# Single-residue replacements in a minibinder against a GTA-gp10 family protein

Target, a GTA-gp10 family protein from Dethiosulfovibrionaceae (possibly one domain of it): MEIKLNGKEYAVRYPINSIRLLERQLGRSVFGIFKDIETGNVSFDLMVSVIWAGIIHSNHALTVEAVSQWLEAVHNIAEVFAGCAREFSEACTSRLGVSDKESEPEKN

Starting design, an 80-residue minibinder: SEDEEGYQNLKLLQKLLRQVAEPYGESDEIREMLRELKRLLRKYREQGGKFTEEELKDVKKLNKRVWLYIFEVIRKAREQ

Computed backbone of the complex, before any changes:
């Protein structure tokens, strides 16, 4: 999918390197980030960072601060983030084997 | 500060709810969430830029409620 920020179209993708950068940006495990999105425990910092990580692959000079400022002009921030969150969740599932269910059956 | 972060979060949530209401309509759920949001913003202002500990918990609870609502609305819209 694509999003438009600051007059530019960005493909939203979460290769493993972007997930690594997201972890460093937030100082948190990808598993915790995934769970917070899933449960609605979304902060402003988490929202901006996830969007930033979704487009960093196209331009490594992009900053969280720039993305934050650009979001002030976005017509529907919720749609931008929800799209990024969906792409992030799908990438976590497919690339890392992260389940949206830690409650999947486990044998002790 | 935790108080100022809570205030800024409420302002963001207010903006998000208004943006969602434009294309999808203002449901009773949105009205309830906006009412609670306005109550908390009023408390912050009346208390000189502070929340009580209970009000900070209410901010976090409202935040989860708003985001789960937003995700569900957008998910349903994409199914149609």
């Amino acid at each position: 999918m694509e999003i438009k920020l600051n007059g530019k179209e960005y493909a939203v993708r979460y290769p493993i390197n972007s997930i690594r950068l997201l972890e460093r940006q937030l100082g948190r495990s990808v598993f915790g980030i995934f769970k917070d999105i899933e449960t609605g425990n979304v902060s402003f910092d988490l929202m901006v960072s996830v969007i930033w990580a979704g487009i960093i692959h196209s331009n490594h000079a992009l900053t969280v601060e720039a993305v934050s400022q650009w979001l002030e002009a976005v017509h529907n921030i919720a749609e931008v983030f929800a799209g990024c969150a969906r792409e992030f969740s799908e990438a976590c599932t497919s690339r890392l084997g992260v389940s949206d269910k830690e409650s999947e059956p486990e044998k002790n | 500060s935790e108080d100022e972060e809570g205030y800024q979060n409420l302002k963001l949530l207010q903006k998000l709810l208004r943006q969602v209401a434009e294309p999808y309509g203002e449901s009773d759920e949105i009205r309830e969430m906006l009412r609670e949001l306005k109550r908390l913003l009023r408390k912050y202002r009346e208390q000189g830029g502070k929340f009580t500990e209970e009000e900070l918990k209410d901010v976090k609870k409202l935040n989860k409620r708003v985001w789960l609502y937003i995700f569900e609305v957008i998910r349903k819209a994409r199914e149609q």

The site on the target spans I37 to M47 and L71 to R86. It combines nonpolar side chains, including I37, V42, F44, M47, I77, A78, F81 and A82, with backbone groups in two loops, G40 to F44 and V74 to N76. The starting binder meets this surface with helices 1 and 3.

All structures and effects on binding described here are computed, and none has been measured in the laboratory. Each variant makes one replacement in the current lead, the best design up to that point, and is compared with it.

## Q8->K

Predicted affinity for the Q8->K variant goes up. Position 8 lies in binder helix 1, and neither the glutamine nor the lysine holds a persistent contact with the target in this comparison. The added positive charge might suit the acidic target surface at a distance, but the contacts do not explain the gain. K8 is carried forward in the current lead.

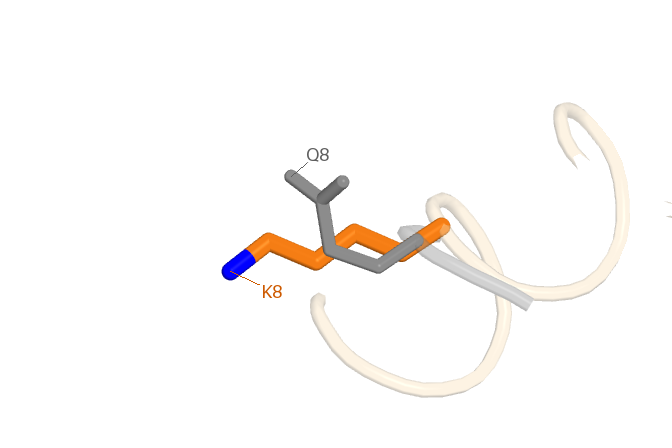
Q8->K, with the old side chain in gray and the new one in orange; target residues, blue in these close-ups, are too distant to appear here. Throughout, dashed lines are the polar contacts of just the one model drawn; some don't hold up in repeat predictions, and the text doesn't count them.

## D28->E

For this binder, D28->E is predicted to be roughly binding-neutral. The replacement lengthens an acidic side chain in helix 2 by one methylene group. Neither form engages the target and the charge is unchanged, which is consistent with the lack of effect. D28 is retained.

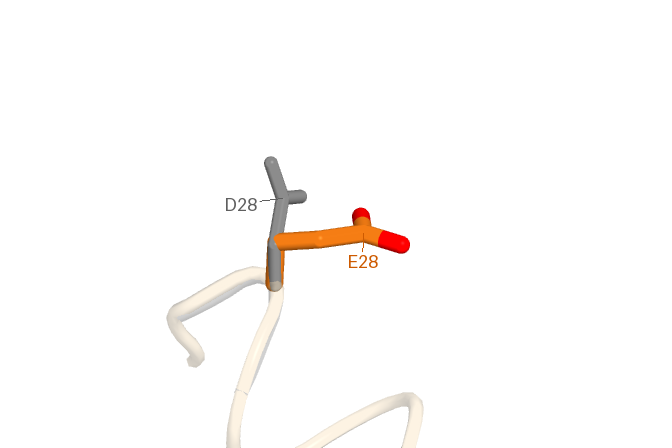
D28->E, with no target residue near enough to be drawn.

## K57->R

The predicted affinity conferred by K57->R about equals that of the current lead. This helix 3 position remains positively charged and stays clear of the target. Arginine offers more hydrogen-bond donors than lysine, but here it has no target partner for them. K57 is retained.

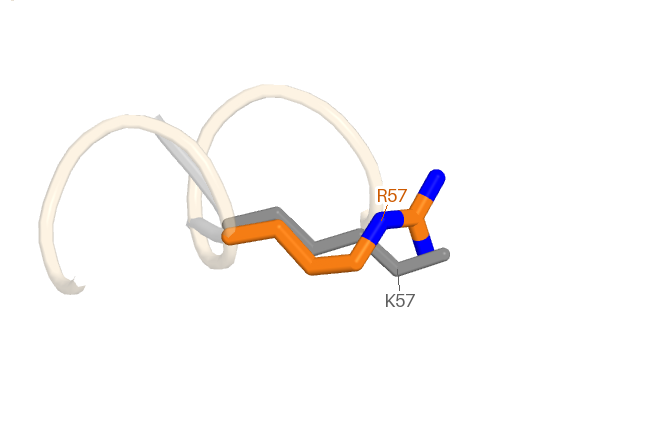
K57->R, with no target residue within drawing range.

## F71->L

Predicted affinity for the F71->L variant goes down sharply. In helix 3, the binder's F71 ring bridges both segments of the site, touching target I37 and V42 on one side and F81 and A82 on the other. Leucine keeps only the F81 and A82 contacts. It is nonpolar but smaller and not flat, so it probably fills the space less well. A new hydrogen bond from binder R78 to the backbone of target E79 does not compensate, and F71 stays.

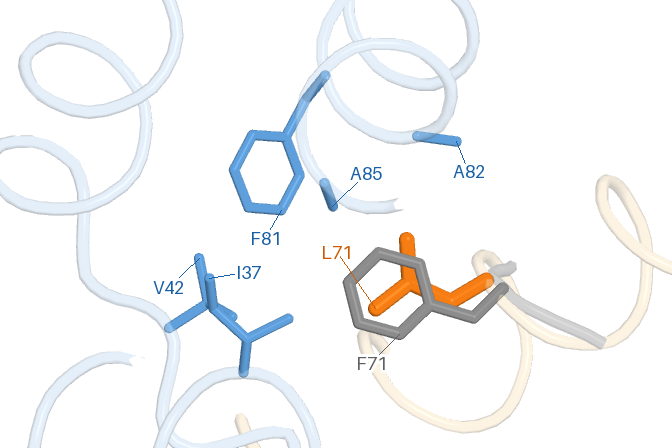
F71->L among target I37, V42, F81, A82 and A85.

## N63->Q

For this binder, N63->Q is predicted to hinder binding severely. The binder's N63, in helix 3, hydrogen-bonds to the backbone of target V42. With glutamine, the prediction settles on no reliable bound arrangement, so the new contacts cannot be described. The amide group is the same in both residues, which suggests that the extra methylene puts it at an unsuitable distance from the loop. N63 stays.

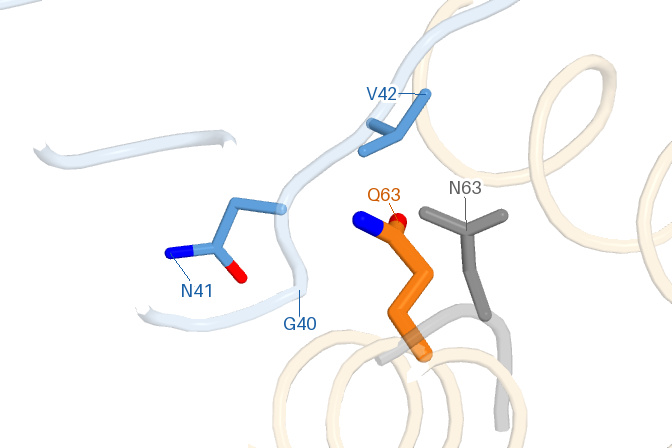
N63->Q beside target G40, N41 and V42.

## Q19->H

The predicted affinity conferred by Q19->H trails that of the current lead by a wide margin. From helix 1, the binder's Q19 hydrogen-bonds to the backbone of target V74, H75 and I77 and rests against H75. The histidine variant yields no trustworthy placement on the target. A glutamine amide can donate and accept hydrogen bonds at the end of a flexible arm, and a rigid imidazole ring presumably cannot reproduce that geometry. Q19 is kept.

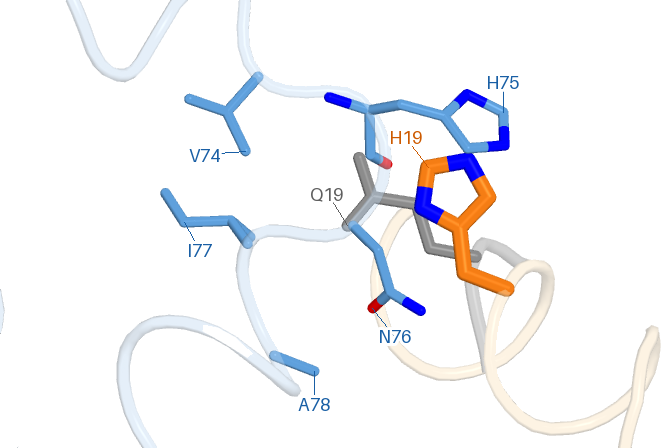
Q19->H next to target V74, H75, N76, I77 and A78.

## F71->W

Predicted affinity for the F71->W variant falls steeply. Tryptophan preserves the contacts with target I37, F81 and A82 and adds a hydrogen bond to the I37 backbone, but it loses V42. Elsewhere, binder Y24 gives up its hydrogen bond to target E79, and binder I74 loses contact with the same residue. The larger ring system may shift the neighboring interface, so aromatic character alone appears insufficient. F71 is kept.

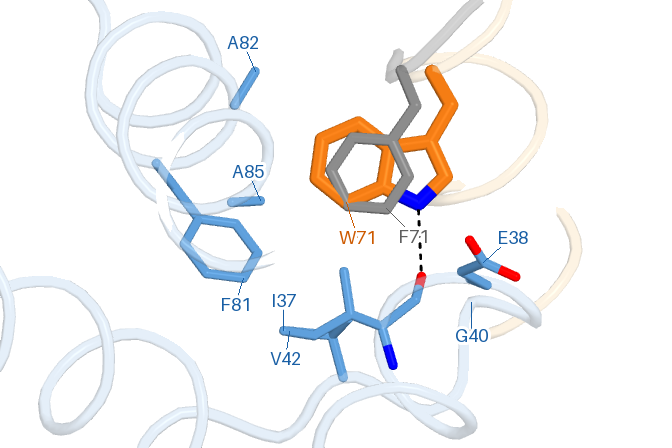
F71->W with target I37, E38, G40, V42, F81, A82 and A85.

## F71->M

For this binder, F71->M is predicted to hinder binding strongly. Methionine only grazes target I37 and G40, in place of the firm contacts that phenylalanine makes with I37, V42, F81 and A82. Binder Q19 also loses its hydrogen bond to V74 and its contact with H75, and binder I70 separates from target A78. A slender, flexible chain seems a poor substitute for the ring, even though both are hydrophobic. The current lead is unchanged.

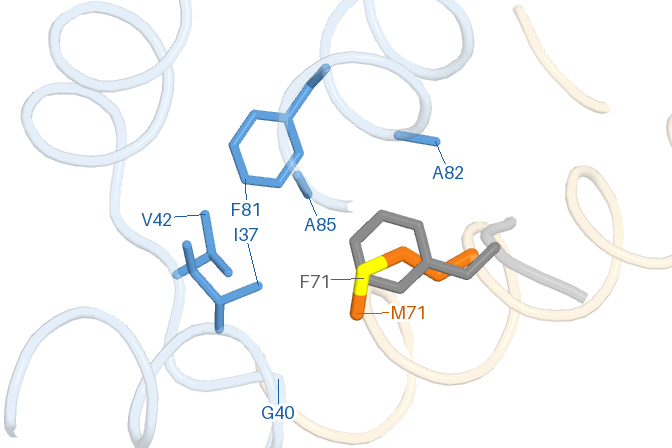
F71->M with target I37, G40, V42, F81, A82 and A85.

## P23->A

The predicted affinity conferred by P23->A exceeds that of the current lead. Both residues make only marginal contact with target E79, but the adjacent binder residue, Y24, now lies against E79 in addition to hydrogen-bonding to it. Proline lacks a backbone NH and restricts helical geometry, whereas alanine fits a helix readily. The gain may therefore come from a local adjustment of helix 1 that seats Y24 better. A23 joins K8 in the current lead.

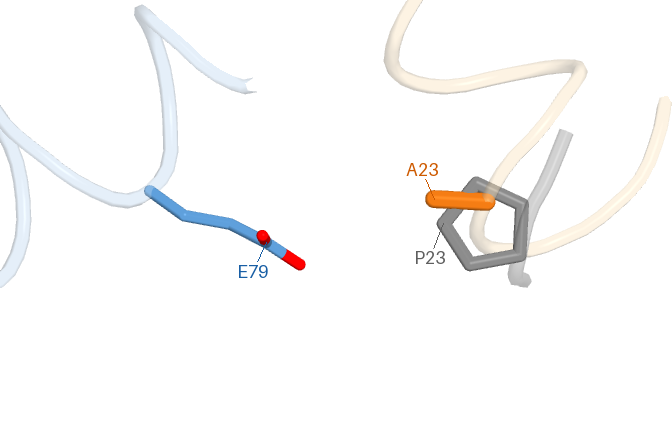
P23->A near target E79.

## L68->H

Predicted affinity for the L68->H variant goes down. In helix 3, the binder's L68 covers target T39 and G40. Histidine stays on T39 and hydrogen-bonds to its backbone, but it leaves G40, and binder F71 loses contact with target I37. The new polar interaction apparently does not repay the loss of nonpolar cover. L68 is retained.

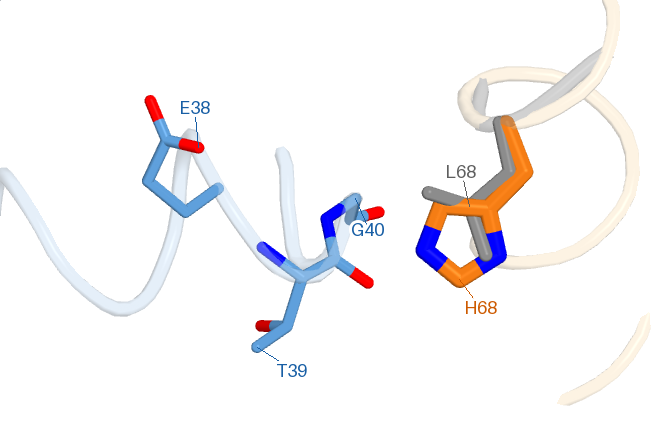
L68->H beside target E38, T39 and G40.

## K64->Q

For this binder, K64->Q is predicted to be essentially binding-neutral. Glutamine at this helix 3 position lies along target G40 and N41, as lysine does, and adds a hydrogen bond to the T39 backbone. The positive charge thus seems dispensable, and the extra bond may do little more than replace one to water. K64 remains in the current lead.

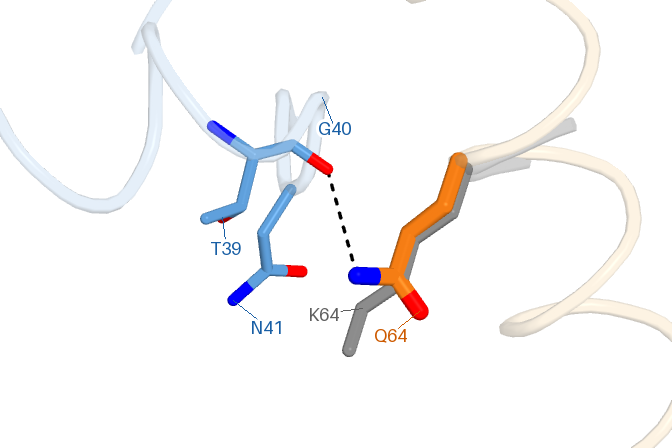
K64->Q alongside target T39, G40 and N41.

## F71->R

The predicted affinity conferred by F71->R falls far short of that of the current lead. Arginine abandons target I37, V42, F81 and A82 and turns to E38, touching it and hydrogen-bonding to its backbone. Binder W67 gains a hydrogen bond to the V42 backbone, but the nonpolar patch loses its occupant. Together with the leucine, tryptophan and methionine results, this suggests that position 71 needs both the hydrophobicity and the shape of phenylalanine. F71 stays.

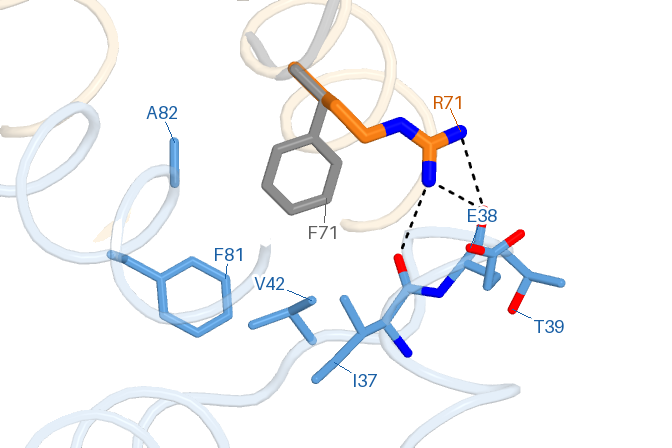
F71->R with target I37, E38, T39, V42, F81 and A82.

## L16->A

Predicted affinity for the L16->A variant stays about the same. The binder's L16, in helix 1, sits against target I77 and A78, which alanine scarcely reaches. Meanwhile, binder N9 gains a contact with target S43 and a hydrogen bond to the F44 backbone, and binder K15 gains one to the L71 backbone. These additions may offset the smaller side chain, or the leucine may contribute little to begin with. L16 is kept.

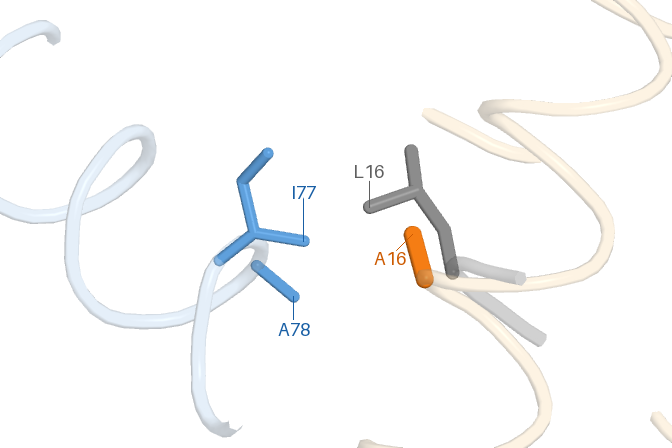
L16->A opposite target I77 and A78.

## Y24->F

For this binder, Y24->F is expected to leave binding about where it was. Removing the hydroxyl from this helix 1 residue eliminates its hydrogen bond to target E79, while the ring still leans on that residue. The bond appears to be worth little, perhaps because water can satisfy the glutamate equally well. Y24 is kept.

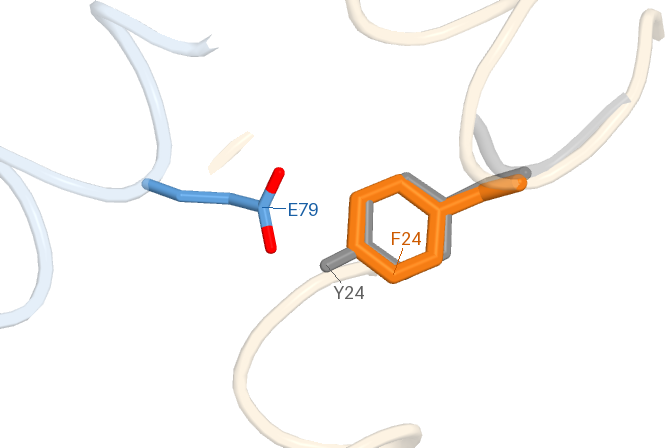
Y24->F against target E79.

## N63->Y

The predicted affinity conferred by N63->Y lies far below that of the current lead. Tyrosine touches target S43 but does not make asparagine's hydrogen bond to the V42 backbone, and binder F71 loses contact with V42. New hydrogen bonds from binder N9 to the F44 backbone and from binder W67 to the V42 backbone do not rescue the variant. As with glutamine, a side chain longer than asparagine seems to fit poorly against this loop. N63 stays.

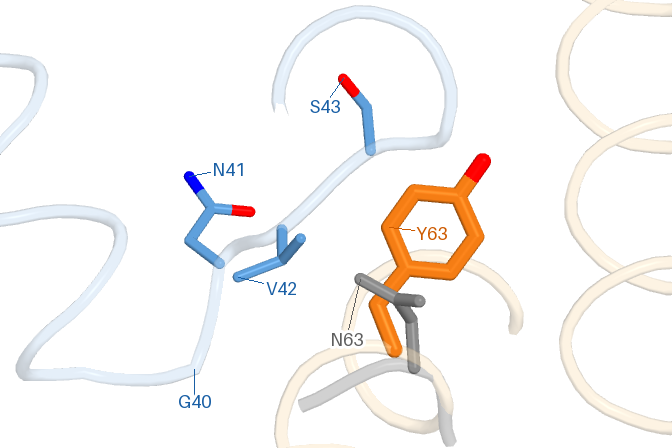
N63->Y beside target G40, N41, V42 and S43.

## I74->K

Predicted affinity for the I74->K variant drops substantially. The binder's I74, in helix 3, lies across target A78, E79 and A82. Lysine retains only A82 and forms no salt bridge with E79. Binder Y24 also loses both its hydrogen bond and its ring contact with E79, although binder Q19 gains a contact with target N76. A compact nonpolar group probably suits this alanine-rich helix face better than a long charged one. I74 is retained.

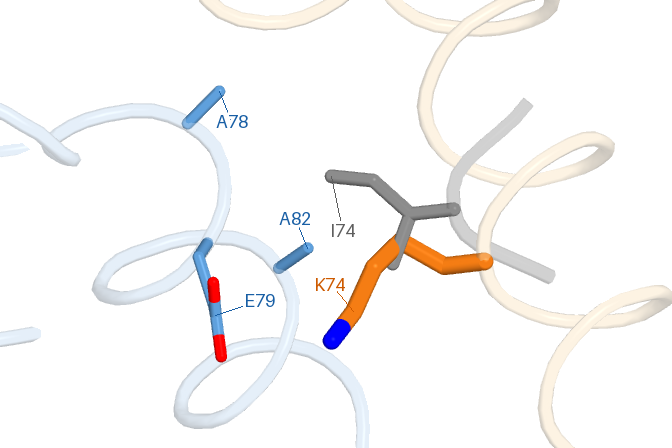
I74->K over target A78, E79 and A82.

## Q19->T

For this binder, Q19->T is predicted to hinder binding greatly. Threonine still touches target H75, but the hydrogen bonds to the backbone of V74, H75 and I77 all disappear. Binder K15 loses its bond to the backbone of target E72, and a new one between binder E22 and target H75 does not make up the deficit. Threonine is polar but probably too short, which reinforces the inference that this loop requires glutamine's reach and amide geometry. Q19 stays.

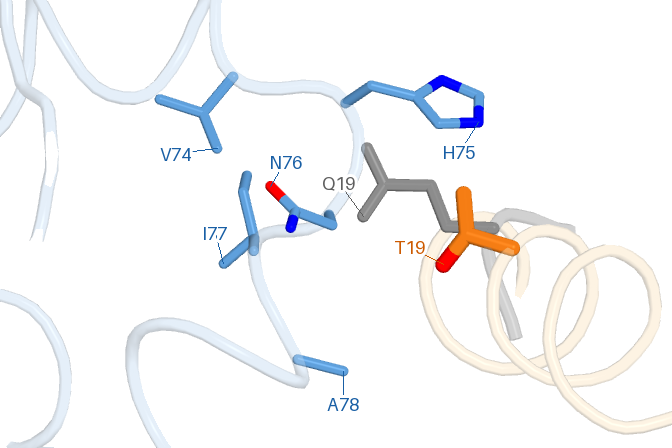
Q19->T next to target V74, H75, N76, I77 and A78.

## N9->D

The predicted affinity conferred by N9->D exceeds that of the current lead. Asparagine at this helix 1 position only brushes target V42 and F44, whereas aspartate sits against S43 and hydrogen-bonds to the F44 backbone. A carboxylate is a strong acceptor for a backbone NH, a plausible source of the gain.

The rest of the interface also shifts. Binder Q19 gains a contact with target I77, and binder W67 a hydrogen bond to the V42 backbone, while binder I70 loses A78 and binder F71 loses I37 and V42. Those two F71 contacts are thus not indispensable in themselves. D9 is carried forward with K8 and A23.

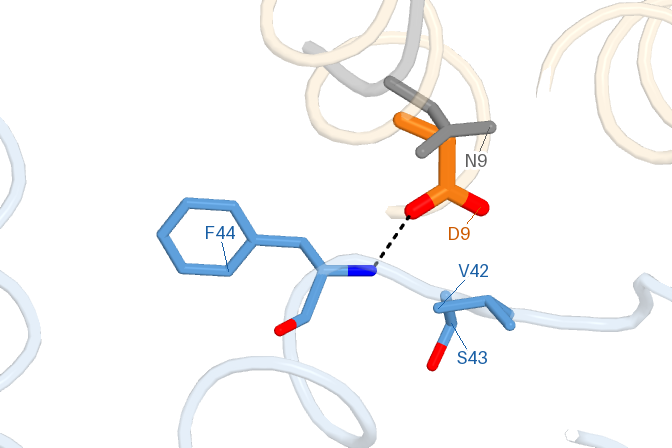
N9->D beside target V42, S43 and F44.

## L16->M

Predicted affinity for the L16->M variant is about unchanged. Methionine preserves leucine's contacts with target I77 and A78, while binder Q19 loses its nonpolar contact with I77. Taken with the alanine result, this suggests that position 16 tolerates nonpolar side chains of quite different sizes. L16 is retained.

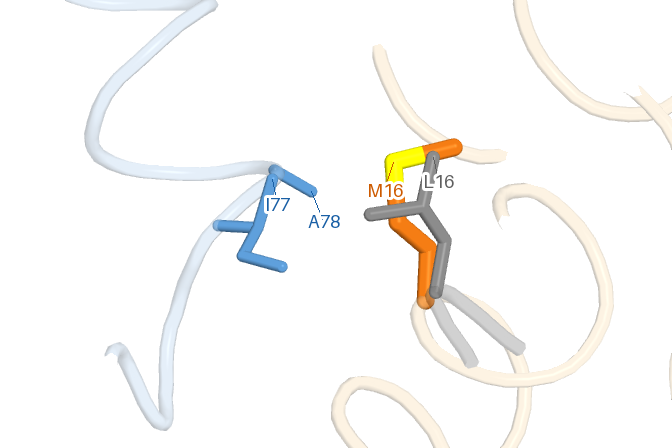
L16->M opposite target I77 and A78.

## The design combining Q8->K, N9->D and P23->A

Best design overall: SEDEEGYKDLKLLQKLLRQVAEAYGESDEIREMLRELKRLLRKYREQGGKFTEEELKDVKKLNKRVWLYIFEVIRKAREQ

This design is predicted to bind far better than the starting one, and its interface is modelled with confidence. All three replacements lie in helix 1. K8 now touches target F44 and forms a salt bridge with target D45, contacts that are absent when the lysine is first introduced and so do not establish the reason for that earlier gain. Two like-charge pairings are present, binder E5 near target D45 and binder R78 near target R86, and no variant replaces either residue.

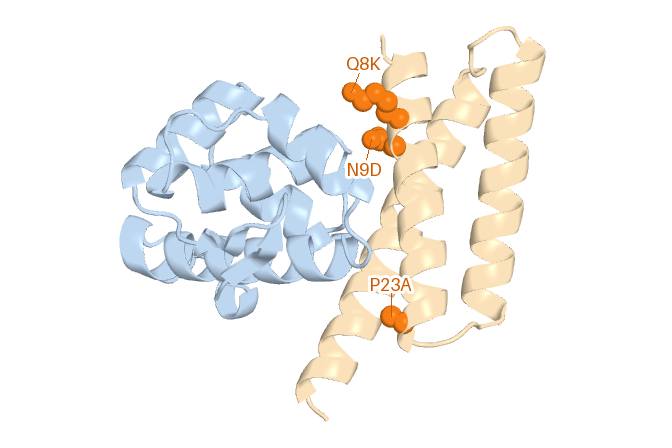
The whole final complex, with the target in pale blue, the binder in pale orange and the side chains that differ from the start as orange spheres.

## What the target wants from a binder

The predictions favor short or precisely sized polar groups against the backbone of the target's two loops. These are binder Q19 for V74, H75 and I77, binder N63 for V42, and binder D9 for F44. They also favor well-fitted nonpolar side chains in helix 3: phenylalanine at 71 against target F81, isoleucine at 74 across A78, E79 and A82, and leucine at 68 over T39 and G40. Binder L12, K15 and W67 make further contacts in both the starting and final models, but their contributions are untested.

In helix 1, the predictions prefer lysine to glutamine at 8 and alanine to proline at 23. Positions 16, 24 and 64 accept the alternatives tried, as do 28 and 57 away from the interface.

The modelled results argue against resizing the side chain at 71, lengthening it at 63, replacing the amide at 19, and placing a positive charge at 71 or 74. They also caution against trading nonpolar fit for an extra hydrogen bond, since the bonds gained by H68, W71 and R71 all accompany weaker predicted binding.